Mutational analysis of a minibinder against an enterobacterial outer membrane protein

The target was an outer membrane protein from Enterobacteriaceae, or possibly one domain of it: MKTVNTLAIAAVEVQSTPAGQHKVGTISASAGTNLGSLEDQLAQKADEMGATSYRITSVTGPNTLHGTAVIYK

The starting design was a minibinder of 76 residues: SSEEEARKELKKYLKELKKYIKKAEKKNPDFADKKGVYEQVAKILESILKNGTGEQIMNNVEAAAKYVKRIKALIS

Predicted structure:
Amino acid sequence: MKTVNTLAIAAVEVQSTPAGQHKVGTISASAGTNLGSLEDQLAQKADEMGATSYRITSVTGPNTLHGTAVIYK
Amino acid sequence: SSEEEARKELKKYLKELKKYIKKAEKKNPDFADKKGVYEQVAKILESILKNGTGEQIMNNVEAAAKYVKRIKALIS
């Protein structure tokens, strides 16, 4: 976590609800066959929505990757 | 060589991922909610190894390593 709290912070991937944060929504993304691209798209969407963190809840494929995540603030 | 090394690395990470899914099931009662994601990632990586181009394999090695790191954190 960066020390500057007024700048946009890239949303961080987490494995469970982070302490001191709450669910603010869900997001989804699609990518080709690249898991890294799917991860980047989910992170970008979480960041655009102002989330501090996101937790991936589903991944499907393999022909076209689809993922969903819960976002937190 | 880059493609041959990537294929070996992806195979290694896939084996580790499957192993750690079994460990997490036994050690972490909260893993049930996450198991589906990790199992689907393992299936996707296996399909890329079987059916993917060398480029697709190379492009997914880093992601595979990330998922291994993530699941290891759930056990510790």

The site on the target comprised a strand running from Arg55 to Thr60, the loop residues Gly61 and Pro62 beyond it, and a helix bearing Leu35, Gly36 and Glu39. Target Leu35, Val59, Pro62 and Leu65 offered a hydrophobic surface bordered by Thr33, while Glu13, Gln15 and Glu39 offered polar partners. In the starting design, binder helix 2 laid Val37, Val41 and Ile44 along the strand and the hydrophobic surface, and helix 3 presented Asn60, Ala63, Tyr67 and Arg70 to the target helix and its surroundings.

All structures and changes in binding described here were computed, and none was measured. Each trial was compared with the parent sequence, meaning the best design obtained up to that point.

1. Ala63→Leu was predicted to impair binding severely. In the parent sequence, this small helix 3 residue rested against target Leu35, but the variant could not be placed on the target with confidence. The branched leucine side chain may have fitted poorly among its neighbours, although no reliable structure was available to confirm a clash. Alanine was retained.

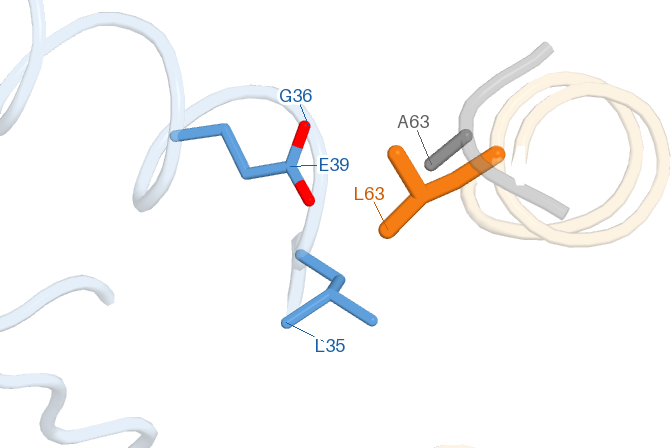
Ala63→Leu is shown beside target Leu35, Gly36 and Glu39, with the old side chain in gray, the new one in orange and target residues in blue. Each close-up shows one of several predicted models, with close polar atoms joined by dashes; the description keeps to bonds found in a majority of the models.

2. Ala63→Gln/Tyr67→His ranked far worse than the parent sequence and was discarded. Binder Ala63 had touched target Leu35, and Tyr67, one turn further along helix 3, had lain against target Glu39 and hydrogen-bonded to it. The variant gave no dependable model of the complex. A polar amide beside a leucine, or a ring too short to reach the glutamate, could each have been costly, but the two effects could not be separated.

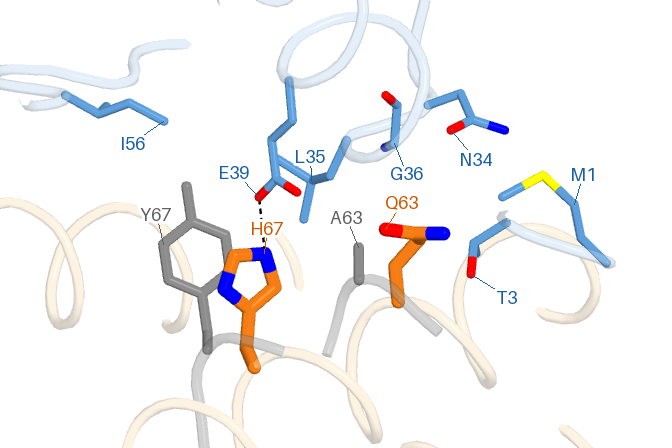
Ala63→Gln/Tyr67→His is shown with target residues including Asn34, Leu35, Gly36, Glu39 and Ile56.

3. With Tyr67→Pro/Leu74→Trp, predicted affinity was much lower. These helix 3 positions had contacted target Glu39 and Gln15, respectively, and their new contacts could not be established. Proline lacks both the tyrosine hydroxyl and the backbone NH that sustains a helix, which made it a plausible cause. The bulky tryptophan may also have contributed, and neither mutation was kept.

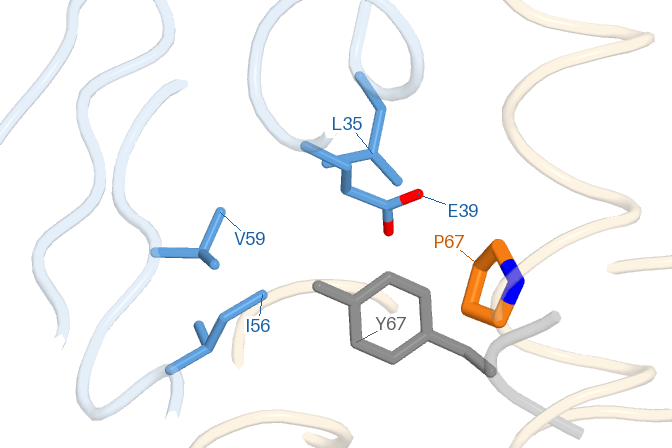
Tyr67→Pro is shown near target Leu35, Glu39, Ile56 and Val59.

4. Asn60→Tyr/Leu74→Arg scored far below the parent sequence and was set aside. Binder Asn60, on helix 3, had hydrogen-bonded to the backbone of target Thr33 and Leu35, while Leu74 had leaned on target Gln15. The placement of the variant was uncertain. Hydrogen bonds to a backbone demand a precise reach, which a large aromatic residue probably could not reproduce, but the arginine could not be excluded as a cause.

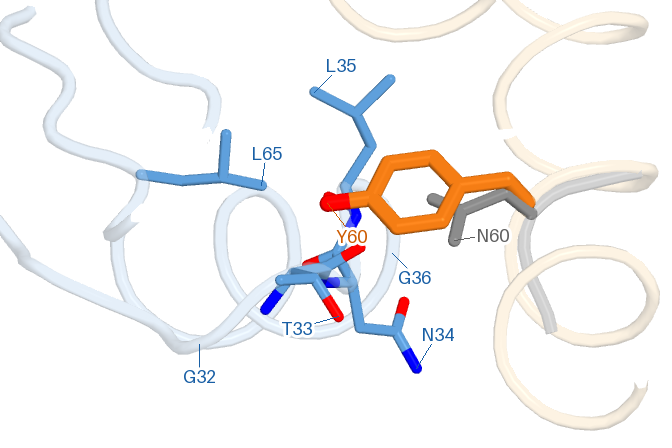
Asn60→Tyr is shown with the variant superimposed on the earlier design's pose, near target Gly32 to Gly36 and Leu65.

5. Predicted binding was weaker after Arg70→Ser. From helix 3, the arginine had formed salt bridges with target Glu13 and Glu39 and had also packed against Glu13. Serine is short and uncharged, and no convincing binding arrangement emerged for this variant. Because the mutation was made alone, it suggested that a long, positively charged side chain suited this acidic part of the site. Arg70 remained.

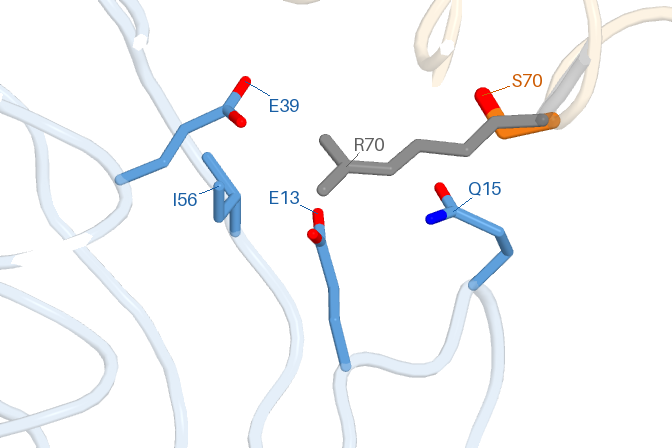
Arg70→Ser is shown with target Glu13, Gln15, Glu39 and Ile56.

6. Val37→His ranked worse than the parent sequence. On helix 2, histidine preserved the valine's contacts with target Ile56, Thr57 and Ser58 and added a hydrogen bond to the Ile56 backbone. Binder Gln40 also gained contacts with target Ser58 and Val59. However, binder Val41 lost target Val59, and Ile44 lost target Gly61 and Pro62. The larger residue may have shifted the helix, sacrificing packing that the new polar contacts did not repay, and valine was kept.

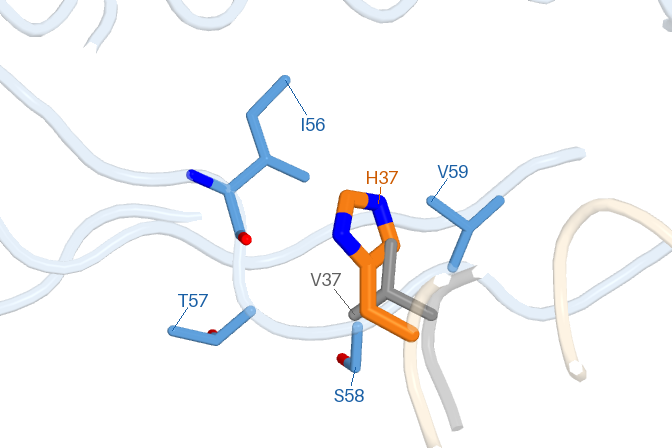
Val37→His is shown against target Ile56, Thr57, Ser58 and Val59.

7. Ile44→Met was predicted to impair binding greatly and was not carried forward. This helix 2 isoleucine had sat among target Leu35, Gly61, Pro62 and Leu65, whereas the methionine variant had no reliably modelled interface. Both residues are hydrophobic, so that property alone was evidently insufficient. A slender, flexible chain may have filled this surface less well than a more rigid one.

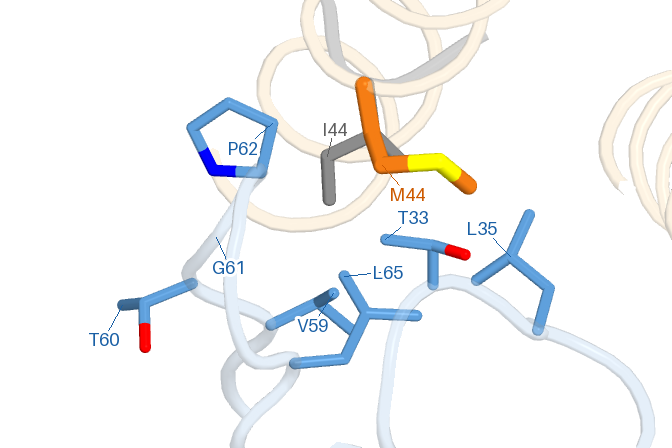
Ile44→Met is shown among target Thr33, Leu35, Val59 to Pro62 and Leu65.

8. Ile48→Trp scored far above the parent sequence. The isoleucine, on helix 2, had only grazed target Thr33, but tryptophan reached across Thr33, Leu35, Pro62 and Leu65. Elsewhere, binder Lys34 gained contact with target Ser16, and Gln40 with target Ser58 and the Val59 backbone, while binder Leu45 lost target Leu35. The broad indole ring probably helped by covering hydrophobic surface that isoleucine could not reach. This variant became the parent sequence.

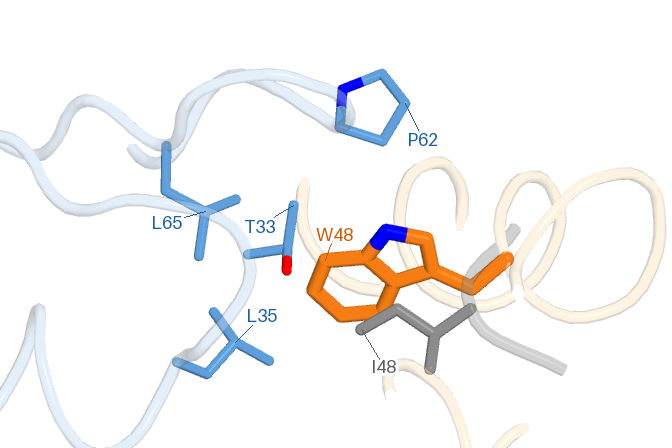
Ile48→Trp is shown with target Thr33, Leu35, Pro62 and Leu65.

9. Ile44→Phe/Ala63→Met was predicted to improve binding. Phenylalanine met the same target residues as isoleucine had in the Trp48 parent, namely Val59 to Pro62 and Leu65. Methionine kept the alanine's contact with target Leu35 and extended to Glu39. The contacts that binder Lys34 and Gln40 had just acquired were lost. A rigid ring may have suited position 44, and an unbranched chain may have adapted at position 63 where leucine had not, although the parent had also changed since trial 1. Neither mutation could be credited alone, and both were carried forward.

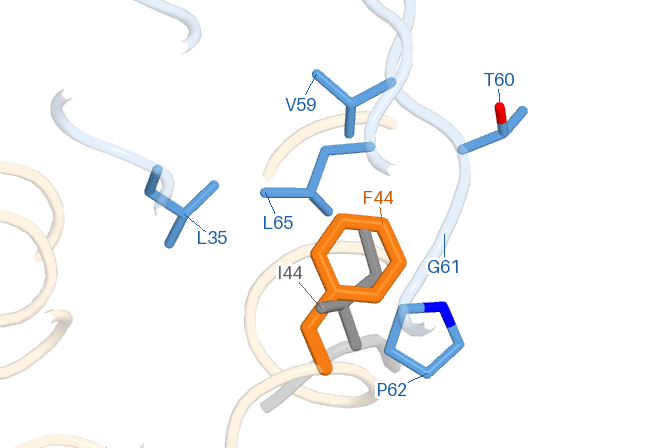
Ile44→Phe is shown among target Leu35, Val59 to Pro62 and Leu65.

10. Predicted affinity was far lower with Tyr38→Leu. The tyrosine on helix 2 had hydrogen-bonded to target Gln15, whereas leucine made no persistent contact with the target. Binder Arg70 also lost its packing against target Glu13, and new contacts from binder Asn60 and Met63 to target Leu35 and Gly36, respectively, did not compensate. The reach and hydroxyl group of tyrosine probably suited this polar partner, and Tyr38 was retained.

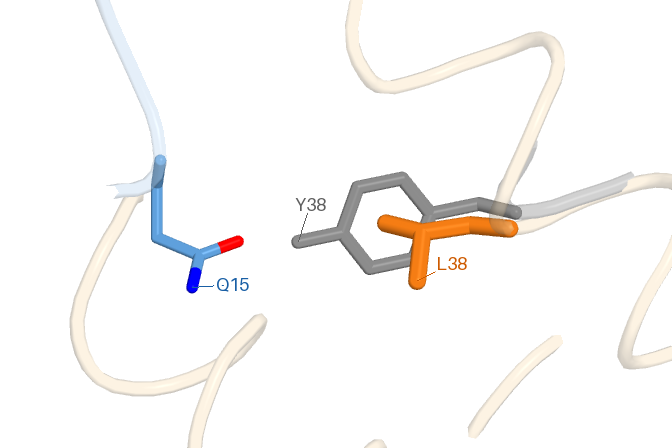
Tyr38→Leu is shown beside target Gln15.

11. Lys34→Gln ranked better than the parent sequence. The helix 2 lysine had lain against target Gln15 and hydrogen-bonded to its backbone. Glutamine gave up that bond but still touched Gln15, and it packed against target Arg55 and hydrogen-bonded to both Arg55 and the Ile56 backbone. Binder Met63 and Tyr67 also gained packing with target Gly36 and Glu39, respectively. A neutral amide, able both to donate and to accept hydrogen bonds, was probably a better neighbour for arginine than another positive charge. Gln34 entered the parent sequence.

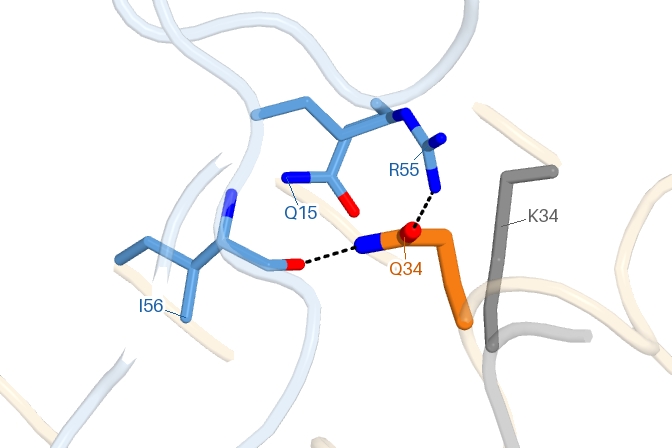
Lys34→Gln is shown with target Gln15, Arg55 and Ile56.

12. Gln40→Asn left predicted binding essentially unchanged. The shorter amide on helix 2 exchanged packing against target Val59 for a hydrogen bond to its backbone. Binder Asn60 gained packing with target Leu35, while Tyr67 lost both its hydrogen bond and its packing with target Glu39. The gains and losses may have cancelled, and the parent sequence was kept.

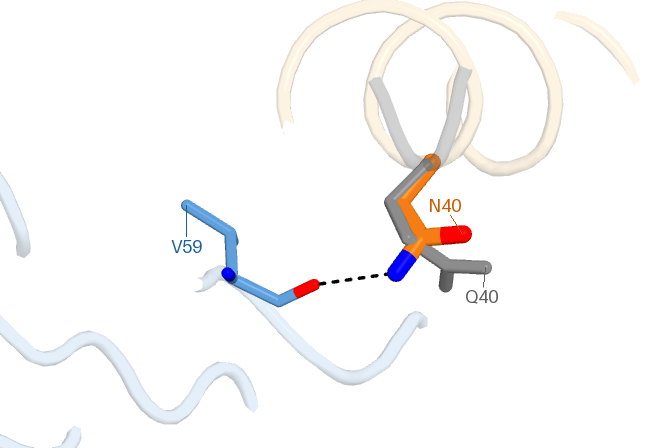
Gln40→Asn is shown next to target Val59.

13. Asp33→Gln scored about level with the parent sequence and was not adopted. The aspartate, on helix 2, had made only marginal contact with target Arg55, and glutamine settled against target Ser16 instead. Removing the charge and adding this contact had little net effect, as might be expected at the rim of an interface.

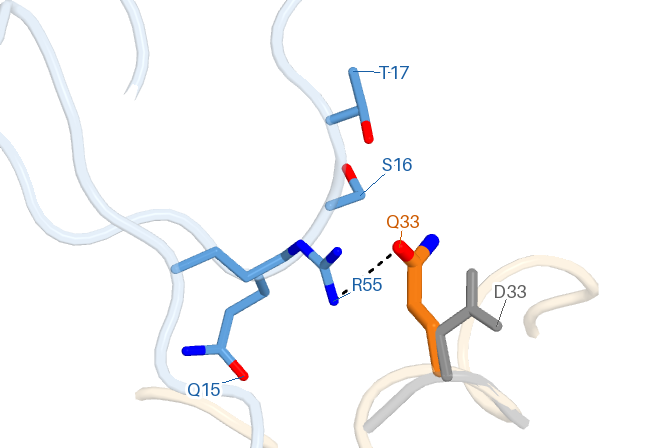
Asp33→Gln is shown near target Gln15, Ser16, Thr17 and Arg55.

14. With Asp33→Glu, predicted affinity was much the same as that of the parent sequence. Glutamate carried the negative charge on a longer chain, yet it merely brushed target Ser16, Thr17 and Arg55. Like aspartate, it formed no salt bridge with the arginine, which supported the view that this position contributed little. Asp33 stayed in place.

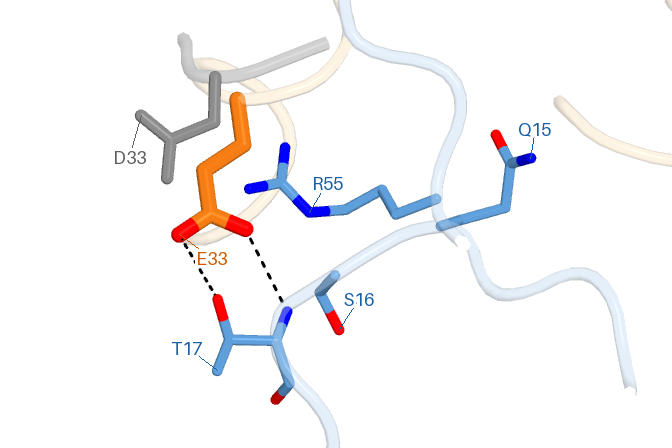
Asp33→Glu is shown with target Gln15, Ser16, Thr17 and Arg55.

15. Trp48→His/Leu74→Met made predicted binding much weaker. Histidine still touched target Thr33 and hydrogen-bonded to the Pro62 backbone, but it lost the tryptophan's packing against Leu35, Pro62 and Leu65. Binder Phe44 exchanged target Val59, Thr60 and Gly61 for Thr33, while binder Val41 and Tyr67 picked up target Val59 and Leu35, respectively. Met74 contacted target Gln15 as leucine had. The smaller, more polar ring at position 48 was therefore the likelier cause, although it was not tested alone. Both mutations were rejected.

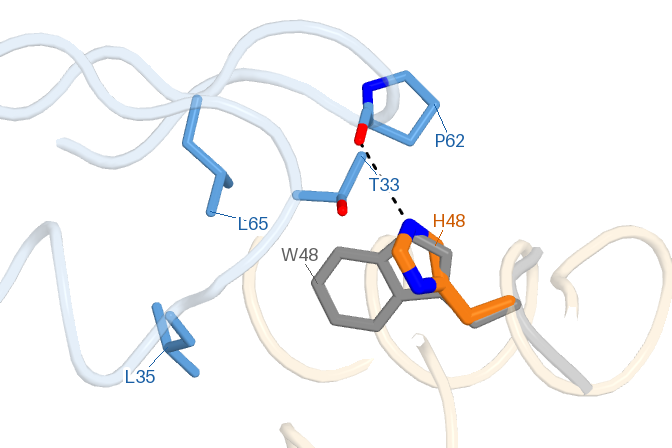
Trp48→His is shown among target Thr33, Leu35, Pro62 and Leu65.

16. Gln40→Ser ranked about equal to the parent sequence. Like asparagine, serine replaced packing against target Val59 with a hydrogen bond to its backbone. Binder Asn60 gained packing with target Leu35, and Tyr67 lost packing with target Glu39. Position 40 thus appeared to tolerate neutral polar side chains of different lengths, and glutamine was retained.

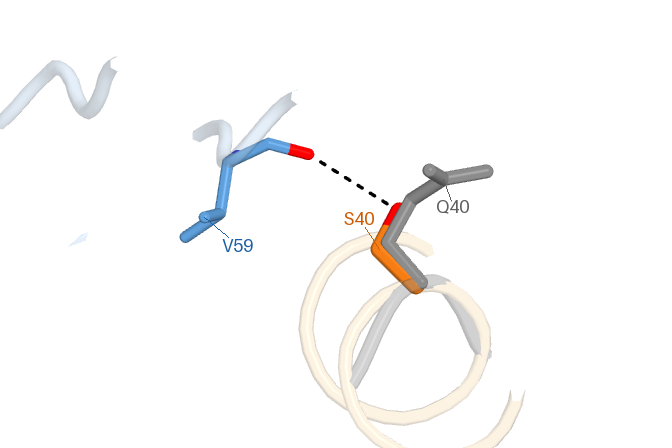
Gln40→Ser is shown beside target Val59.

The best design overall was the one obtained in trial 11, which carried Lys34→Gln/Ile44→Phe/Ile48→Trp/Ala63→Met. It ranked far better than the starting design, and its interface was predicted with confidence.

Its sequence was: SSEEEARKELKKYLKELKKYIKKAEKKNPDFADQKGVYEQVAKFLESWLKNGTGEQIMNNVEMAAKYVKRIKALIS

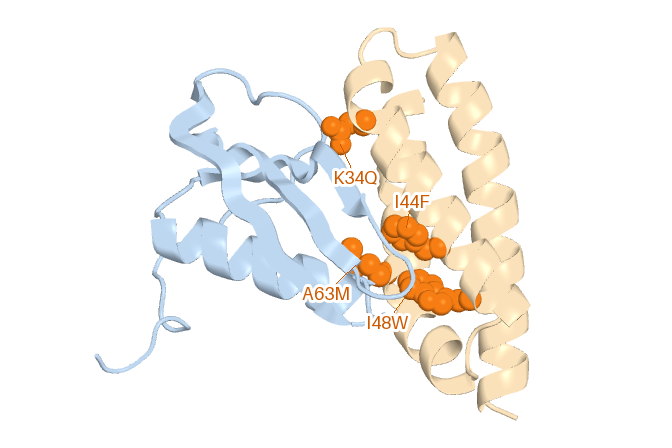
The whole final complex is shown with the target in pale blue, the binder in pale orange and the side chains that differ from the start as orange spheres.

Taken together, the predictions favored a binder that covered the hydrophobic surface around target Leu35, Pro62 and Leu65 with large side chains of suitable shape. Binder Trp48 gave the clearest gain, and Phe44 and Met63 were favored as a pair. Around this core, the preferred binder residues were a neutral amide at position 34 for target Arg55 and the Ile56 backbone, a compact valine at 37 against the strand, tyrosine at 38 for target Gln15, and arginine at 70 for target Glu13 and Glu39. Binder Asn60 and Tyr67 supplied further hydrogen bonds and Leu74 added packing, although none of these was mutated alone. Binder positions 33 and 40 tolerated the polar replacements tried.

The predictions argued against histidine at binder position 37, leucine at 38 and serine at 70, and, at least in the starting design, against methionine at 44 and leucine at 63. Paired mutations also cast doubt on a small polar ring at 48, a bulky residue at 60 and proline within helix 3. An added hydrogen bond was not enough to raise predicted affinity when hydrophobic packing was lost along with it.